Student: How does a binder hold on to a patch crowded with carboxylates, which are well hydrated and costly to bury? The target is a DSBA oxidoreductase from Streptomyces, and the binder is an 83-residue minibinder.

Target sequence: MSEATGRTVVLDVWCDLQCPDCHRAESDLRALRERFGDRLEIRRRHFPLPGHRHAQAAAQAAEEAYAQGRGDAYWTALLERTAELRERGEPVLGEVARATGVDAEEIETALIDGRHLLAVDADQAEGQALGVRGTPSYVIAGQRLDGGASQDGLLERIGEIAQEELDRA

Starting binder sequence: SARKKAMLQQFVAESKVILQQRRAAGLLFDVSSFDDLNNANNEQFIDFLKENFPDMYEDPDFDRDLARKMYRIFRHQAKDIEQ

Backbone model:
């Protein structure tokens, strides 16, 4: 592996795990990963919106899944069930855990003892400081781009910024 | 139940303080023994309960499910605080 070309571009994505738009954004993130491979690091950041009753618990559950080494699978699987999470709440978090090989009992205790609350709050505070107000919201090469109701051209713009950054030096 | 949830919440808050006091006094657990998350009969955990939460340990509502949840919380707090 050549470290001389080993520049990595970071894409930060602020998401709410009860947000259907964040689920729709997953295909764009897959396309970006396929295009750029290891040259693009996609970092999932928590931004639980106040109007989403179960988003805070879902964010903490996802952090527990990351602590167990299965965070990406858990996050993706949970986003496929945003309507169920909205309607049924915390039982869905355990169902996704069992489906993805995450210890569901440990998720339950992590929500009780609040061990991940500070990490979720830190992501949200950083997003707010960068101007994030809704989800999904993207930051790449110092530029913030907002997803939402319309995402026309967003994948292309993110890809252009990533390519330009990789072409520097 | 509401009563068991209240016991868990009390345990979370009070055990954290006790563990911090123990660390400050140099009284550390052998955290390598905590790898089995389902082993609520761990001697260090049971001794901790009997010493610091005797009324809770003797409570008629203290069952195996509550013990397992408390053990998982205790284990995480001990590893987090002692590092």
């Amino acid at each position: 592996m050549s470290e001389a070309t080993g520049r990595t571009v970071v894409l930060d994505v602020w998401c709410d795990l009860q947000c259907p738009d964040c689920h729709r954004a997953e295909s764009d993130l897959r396309a970006l990963r396929e295009r750029f491979g290891d040259r693009l690091e996609i970092r999932r950041r928590h931004f639980p919106l106040p109007g989403h009753r179960h988003a805070q618990a879902a964010a903490q559950a996802a952090e527990e899944a990351y602590a167990q080494g299965r965070g990406d699978a858990y996050w993706t699987a949970l986003l496929e069930r945003t309507a169920e999470l909205r309607e049924r709440g915390e039982p869905v978090l355990g169902e996704v855990a069992r489906a993805t090989g995450v210890d569901a009992e440990e998720i339950e205790t992590a929500l009780i003892d609040g061990r991940h609350l500070l990490a979720v709050d830190a992501d949200q505070a950083e997003g707010q400081a960068l101007g994030v107000r809704g989800t999904p919201s993207y930051v790449i090469a110092g530029q913030r781009l907002d997803g939402g109701a319309s995402q026309d051209g967003l994948l292309e713009r993110i890809g252009e910024i990533a390519q330009e950054e990789l072409d520097r030096a | 139940s509401a009563r068991k949830k209240a016991m868990l919440q009390q345990f979370v808050a009070e055990s954290k303080v006790i563990l911090q006091q123990r660390r400050a006094a140099g009284l550390l657990f052998d955290v390598s023994s905590f790898d089995d998350l389902n082993n609520a009969n761990n001697e260090q955990f049971i001794d901790f309960l009997k010493e610091n939460f005797p009324d809770m340990y003797e409570d008629p509502d203290f069952d195996r499910d509550l013990a397992r949840k408390m053990y998982r919380i205790f284990r995480h707090q001990a590893k987090d605080i002692e590092q």

Tutor: In general, it has to replace the lost water with suitable partners. This target presents D103 in a loop, with E105, E106, E108, T109, I112, D113 and R115 on helical surface. From helix 4 of the starting binder, R68 forms a salt bridge with E105, K69 with E108, and R72 with D103, E105 and E106. Farther along, binder I73 rests against target D113, and H76 against R115. On the binder's helix 1, L8 meets target I112 and V12 meets D113. All structures and binding changes here are computational predictions, not observations.

Student: With that as the parent sequence, what happens with L to F at position 37 together with I to M at position 73?

Tutor: Predicted affinity falls sharply. In the parent, the binder's loop residue L37 only grazes target D103 and E106, while I73 on helix 4 lies against D113. The variant cannot be placed reliably on the target, so its new contacts are unknown. A bulky ring in the loop or a more flexible side chain on the helix could disturb the fit, but this pair cannot separate the two. Neither mutation is kept.

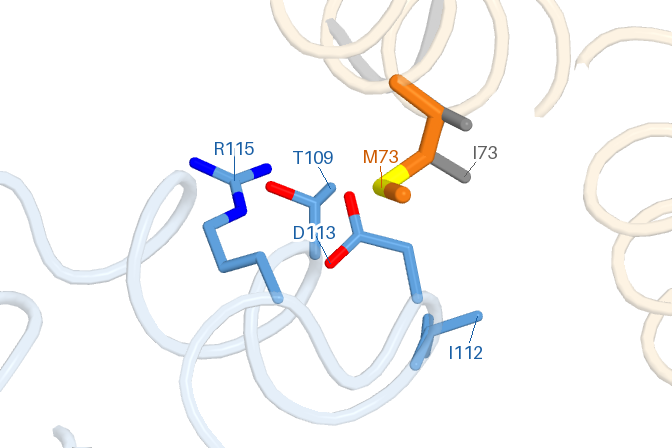
I to M at position 73, overlaid on the parent's pose, with the old side chain in gray, the new one in orange, and target T109, I112, D113 and R115 in blue. The close-ups each come from a single predicted structure, whose polar contacts are dashed; the description keeps to bonds found in a majority of the models.

Student: What about L to P at position 37, alone?

Tutor: That variant is favored by the calculation and becomes the parent sequence. Like leucine, the proline only brushes target D103 and E106, so the contacts do not explain the gain. Proline restricts the backbone and may steady this binder loop, though that is an inference.

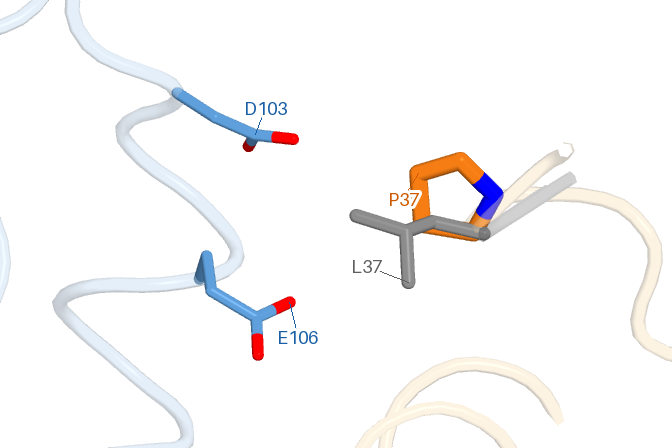
L to P at binder position 37, with target D103 and E106.

Student: How does R to E at position 75 fare?

Tutor: It is predicted to weaken binding greatly. Binder R75, on helix 4, makes only glancing contact with target E106, and glutamate finds no lasting partner. Charges act over a distance, however, so putting a negative one beside this acidic patch plausibly turns attraction into repulsion. R75 stays.

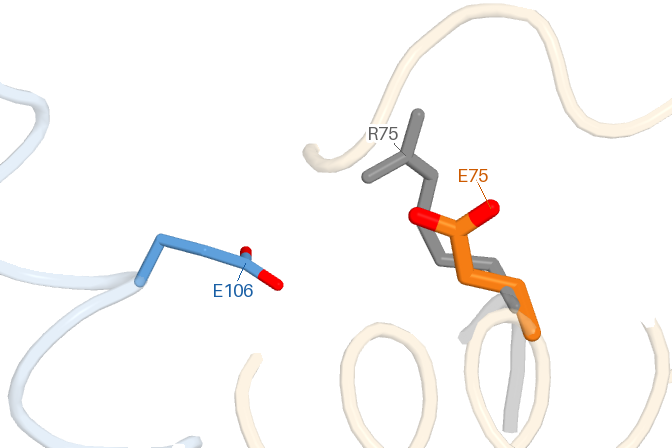
R to E at binder position 75, with target E106.

Student: And R to H at position 75?

Tutor: The predicted effect is again strongly negative. Histidine loses the light touch on target E106 and makes no stable contact instead. Since it is mostly neutral, repulsion cannot account for both results. The likelier common cause is the loss of arginine's long, positively charged side chain, which the parent retains.

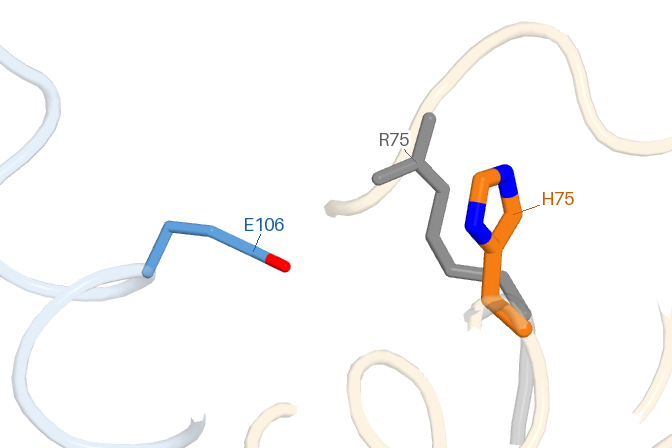
R to H at binder position 75, shown with target E106.

Student: What does R to H at position 68 do?

Tutor: Predicted affinity is about the same, and the parent sequence stands. On the binder's helix 4, the salt bridge from R68 to target E105 gives way to a hydrogen bond from histidine to the same residue. Either that bond compensates, or the original pairing contributes little.

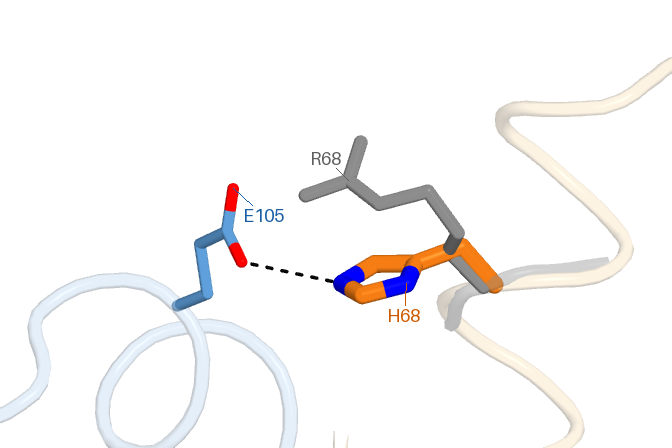
R to H at binder position 68, with target E105.

Student: How about R to Y at position 68?

Tutor: The predicted effect is roughly neutral, and the mutation is not adopted. Tyrosine has no persistent contact with the target, and binder R72 also loses its salt bridge to target E105. This suggests that the pairing from position 68 is dispensable. An exposed salt bridge can earn little more than it costs in displaced water.

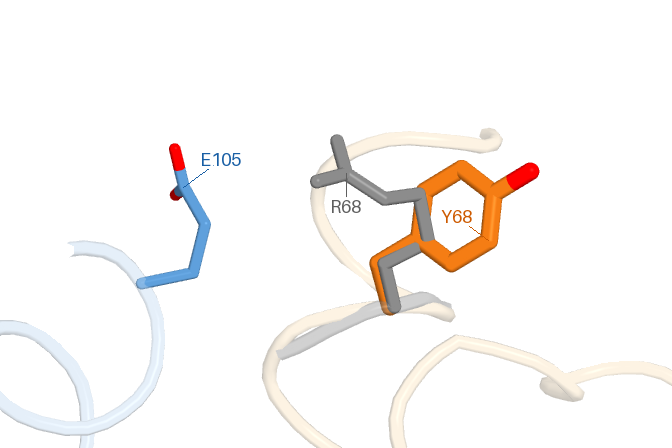
R to Y at binder position 68, drawn with target E105.

Student: Suppose R to Y at position 68 comes with H to S at position 76.

Tutor: That combination is heavily disfavored by the calculation and is dropped. In the parent, binder R68 pairs with target E105, and H76, also on helix 4, leans on target R115. The variant has no dependable bound arrangement. Because the tyrosine alone is tolerated, suspicion falls on serine, which is probably too small to replace the ring against R115. Serine is not examined alone, so a joint effect remains possible.

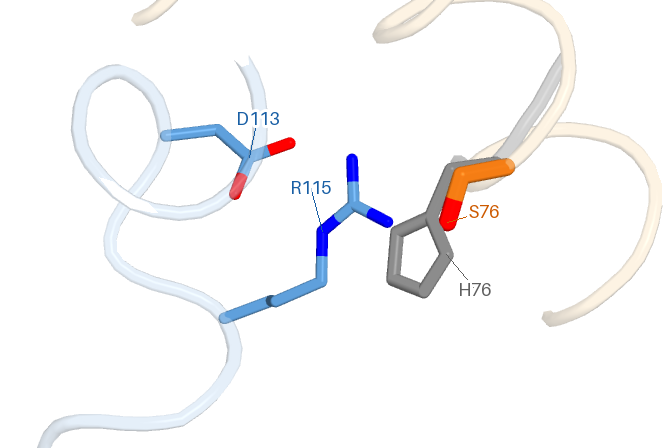
H to S at binder position 76, overlaid on the parent's pose, with target D113 and R115.

Student: What is the result of R to D at position 68?

Tutor: Predicted affinity drops steeply, so arginine remains. The position that pairs with target E105 now carries a carboxylate itself, and the model settles on no trustworthy placement. Since histidine and tyrosine are tolerated, losing the positive charge seems an insufficient explanation. Repulsion from E105 is a reasonable inference, perhaps compounded by aspartate's poor fit in helices.

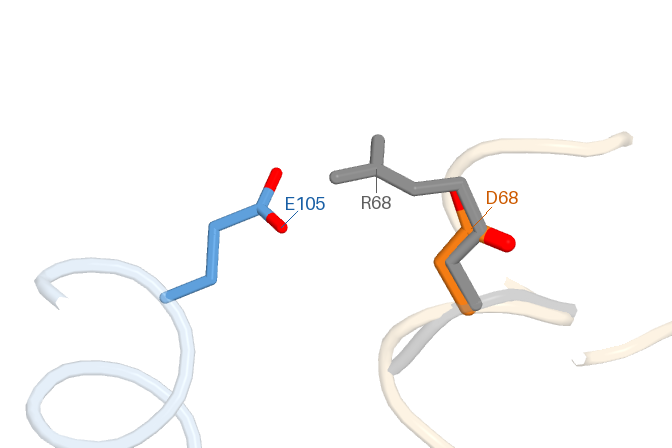
R to D at binder position 68, superimposed on the parent's pose, with target E105.

Student: Take N to L at position 38 with R to K at position 72. What follows?

Tutor: The pair is predicted to weaken binding substantially, and neither is carried forward. Binder N38, in a loop, skims target E105, whereas leucine makes no sustained contact. On helix 4, lysine keeps arginine's salt bridges to target D103, E105 and E106, still lies against E105 and T109, and adds packing against E106. Binder V12 also gains packing with target I112, as do R68 and K69 with E105.

These contacts do not explain the loss. Lysine may miss the hydrogen-bond geometry of arginine's flat guanidinium group, or leucine may upset the loop. Neither can be singled out, and a busier interface need not mean higher predicted affinity.

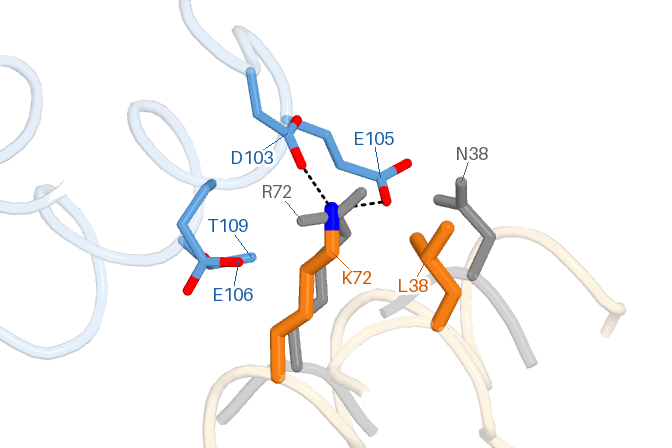
R to K at binder position 72 and N to L at position 38, with target D103, E105, E106 and T109.

Student: And R to N at position 72, by itself?

Tutor: The predicted effect is large and negative. Binder R72 reaches into the cluster of target D103, E105 and E106 while resting on T109. With asparagine, the binder's placement becomes uncertain. A short, neutral amide presumably can neither span those carboxylates nor offset their charge. The parent keeps R72.

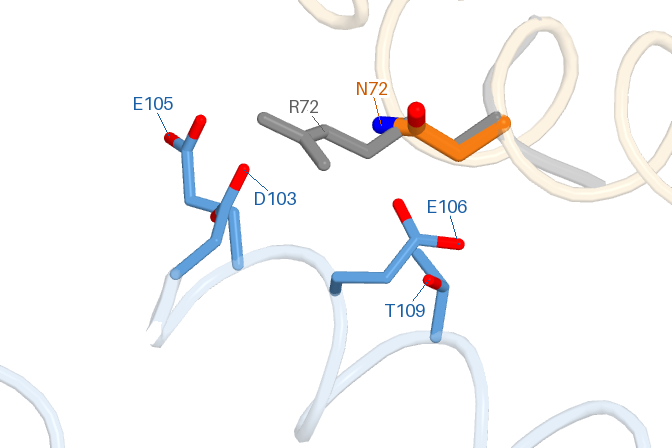
R to N at binder position 72, laid onto the parent's pose, with target D103, E105, E106 and T109.

Student: What comes of K to L at position 5 plus E to Q at position 82?

Tutor: Predicted affinity rises, and both mutations join P37 in the parent sequence. On the binder's helix 1, K5 has no regular target contact, while leucine just reaches target I112. Position 82, on helix 4, has no settled partner before or after. Elsewhere, binder K69 gains packing against target E108. Leucine may extend a small hydrophobic contact, and glutamine removes a negative charge from a binder facing an acidic site, but the credit cannot be divided.

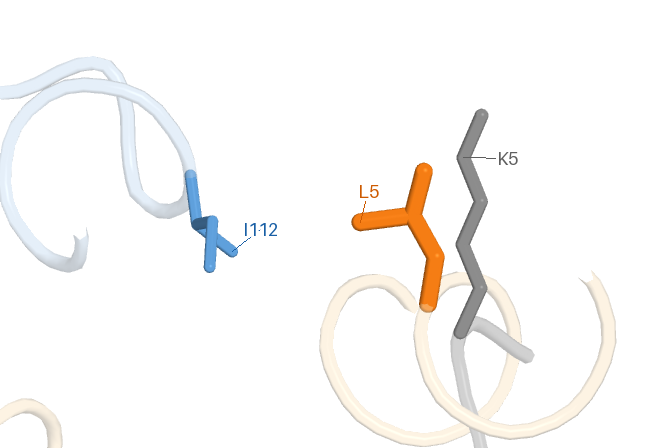
K to L at binder position 5, with target I112.

Student: How does I to K at position 73 compare with that parent?

Tutor: It is strongly disfavored by the calculation and is set aside. Binder I73 sits against target D113, so lysine might look like a natural salt-bridge partner, yet no reliable complex emerges. The position seems to need isoleucine's compact, branched, nonpolar shape, possibly to support the binder's own fold as well. A nearby acid does not always call for a base.

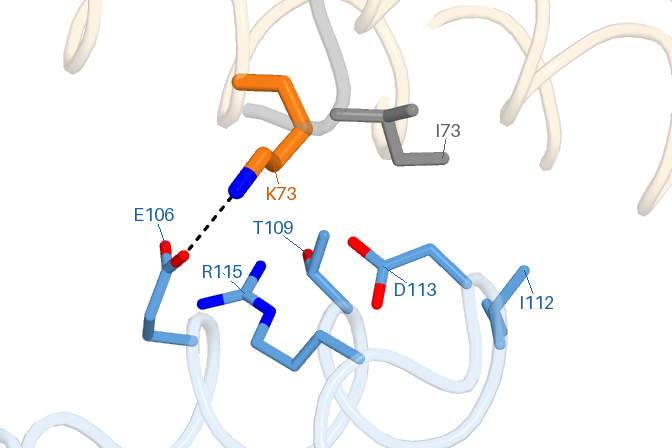
I to K at binder position 73, with target E106, T109, I112, D113 and R115.

Student: What about V to N at position 12?

Tutor: Predicted binding is essentially unchanged, so valine stays. On helix 1, asparagine rests against target D113 as valine does. Binder L5 gains packing with target I112 and R68 with E105, while binder D65 comes close to the like-charged E105. Those shifts may cancel, or the position may simply accept a small side chain of either polarity.

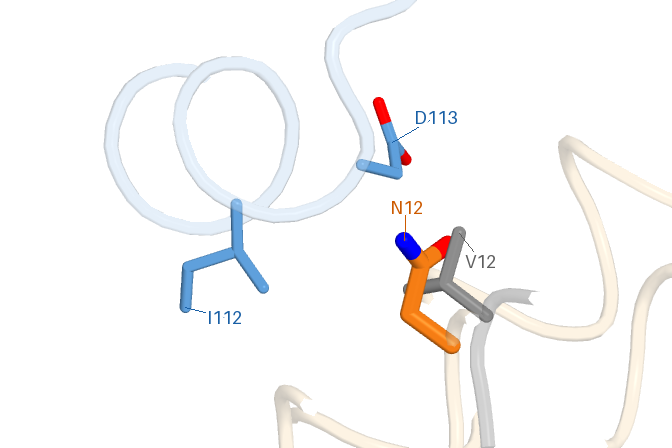
V to N at binder position 12, with target I112 and D113.

Student: What happens with R to G at position 72?

Tutor: Predicted affinity falls a long way, and the variant is discarded. Arginine's salt bridges to target D103, E105 and E106 vanish, glycine holds no contact of its own, and the binder sits differently on the target. Glycine may also loosen helix 4. Together with the asparagine result, this suggests that R72 anchors the binder's orientation.

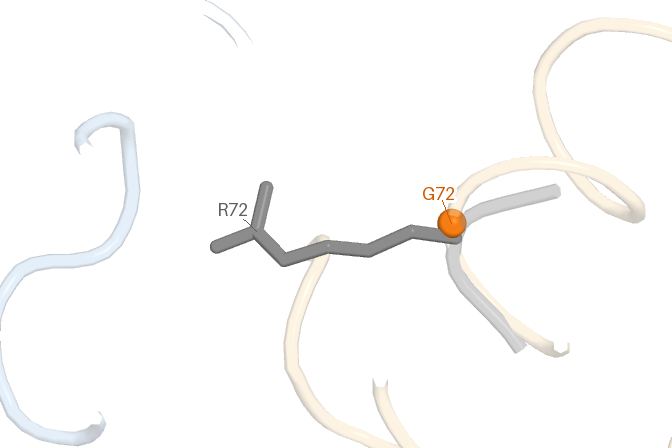
R to G at binder position 72, with the parent laid onto the new pose and no target residue near enough to draw.

Student: And D to S at position 59?

Tutor: This mutation is predicted to strengthen binding, and it enters the parent sequence. Position 59 lies in a binder loop, where neither residue keeps contact with the target, so the interface offers no direct explanation. Removing a carboxylate could ease long-range repulsion, or serine could suit the loop better.

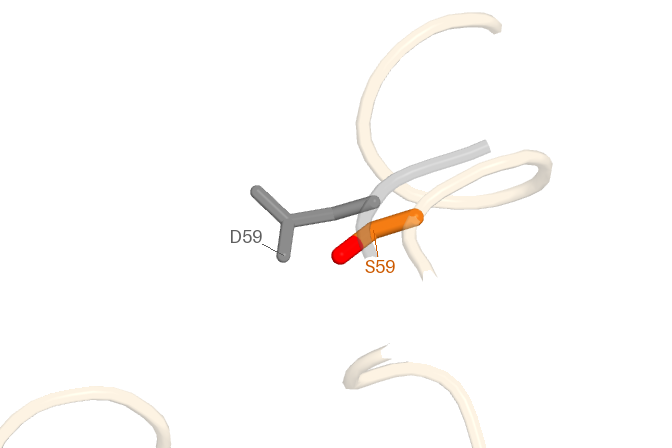
D to S at binder position 59, with no target residue close enough to show.

Student: How does R to N at position 68 fare alongside I to N at position 73?

Tutor: The calculation disfavors it by a wide margin, leaving the parent unchanged. Binder R68 and I73 meet target E105 and D113 in the parent, but the variant's docking is too uncertain to assign contacts. Position 68 tolerates histidine and tyrosine, whereas every variant that replaces I73 fares poorly. Losing isoleucine is therefore the likelier cause, although neither asparagine is isolated.

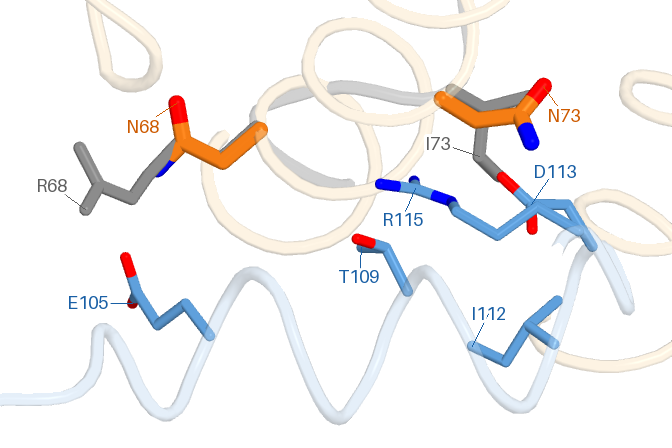
I to N at binder position 73 and R to N at position 68, overlaid on the parent's pose, with target E105, T109, I112, D113 and R115.

Student: Which design comes out best overall?

Tutor: The one combining K to L at position 5, L to P at position 37, D to S at position 59 and E to Q at position 82. It is strongly favored over the start by the calculation, and its interface is confidently predicted, with the original main contacts intact.

Final binder sequence: SARKLAMLQQFVAESKVILQQRRAAGLLFDVSSFDDPNNANNEQFIDFLKENFPDMYESPDFDRDLARKMYRIFRHQAKDIQQ

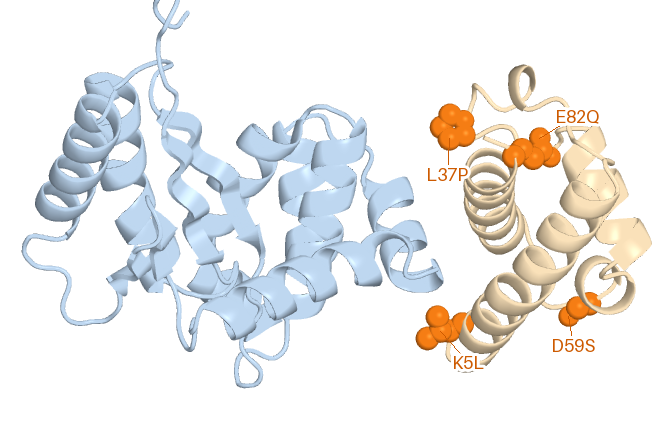
The whole final complex, with the target in pale blue, the binder in pale orange, and side chains that differ from the start as orange spheres.

Student: So what does this target want from a binder?

Tutor: The predictions favor a helix that combines positive charge with close packing. On the binder, that means arginine at 72 for target D103, E105 and E106, isoleucine at 73 against D113, and arginine at 75 despite its slight contact. Histidine at 76 probably matters against target R115. Binder K69 and L8 meet target E108 and I112, but no variant tests them.

Binder position 68 accepts arginine, histidine or tyrosine, and position 12 accepts valine or asparagine. The predicted gains lie at the rim or beyond: proline at 37, serine at 59, and leucine at 5 together with glutamine at 82. The predictions argue against acidic residues at 68 or 75, histidine at 75, a short neutral side chain at 72, and trading the isoleucine at 73 for a charge, even a complementary one.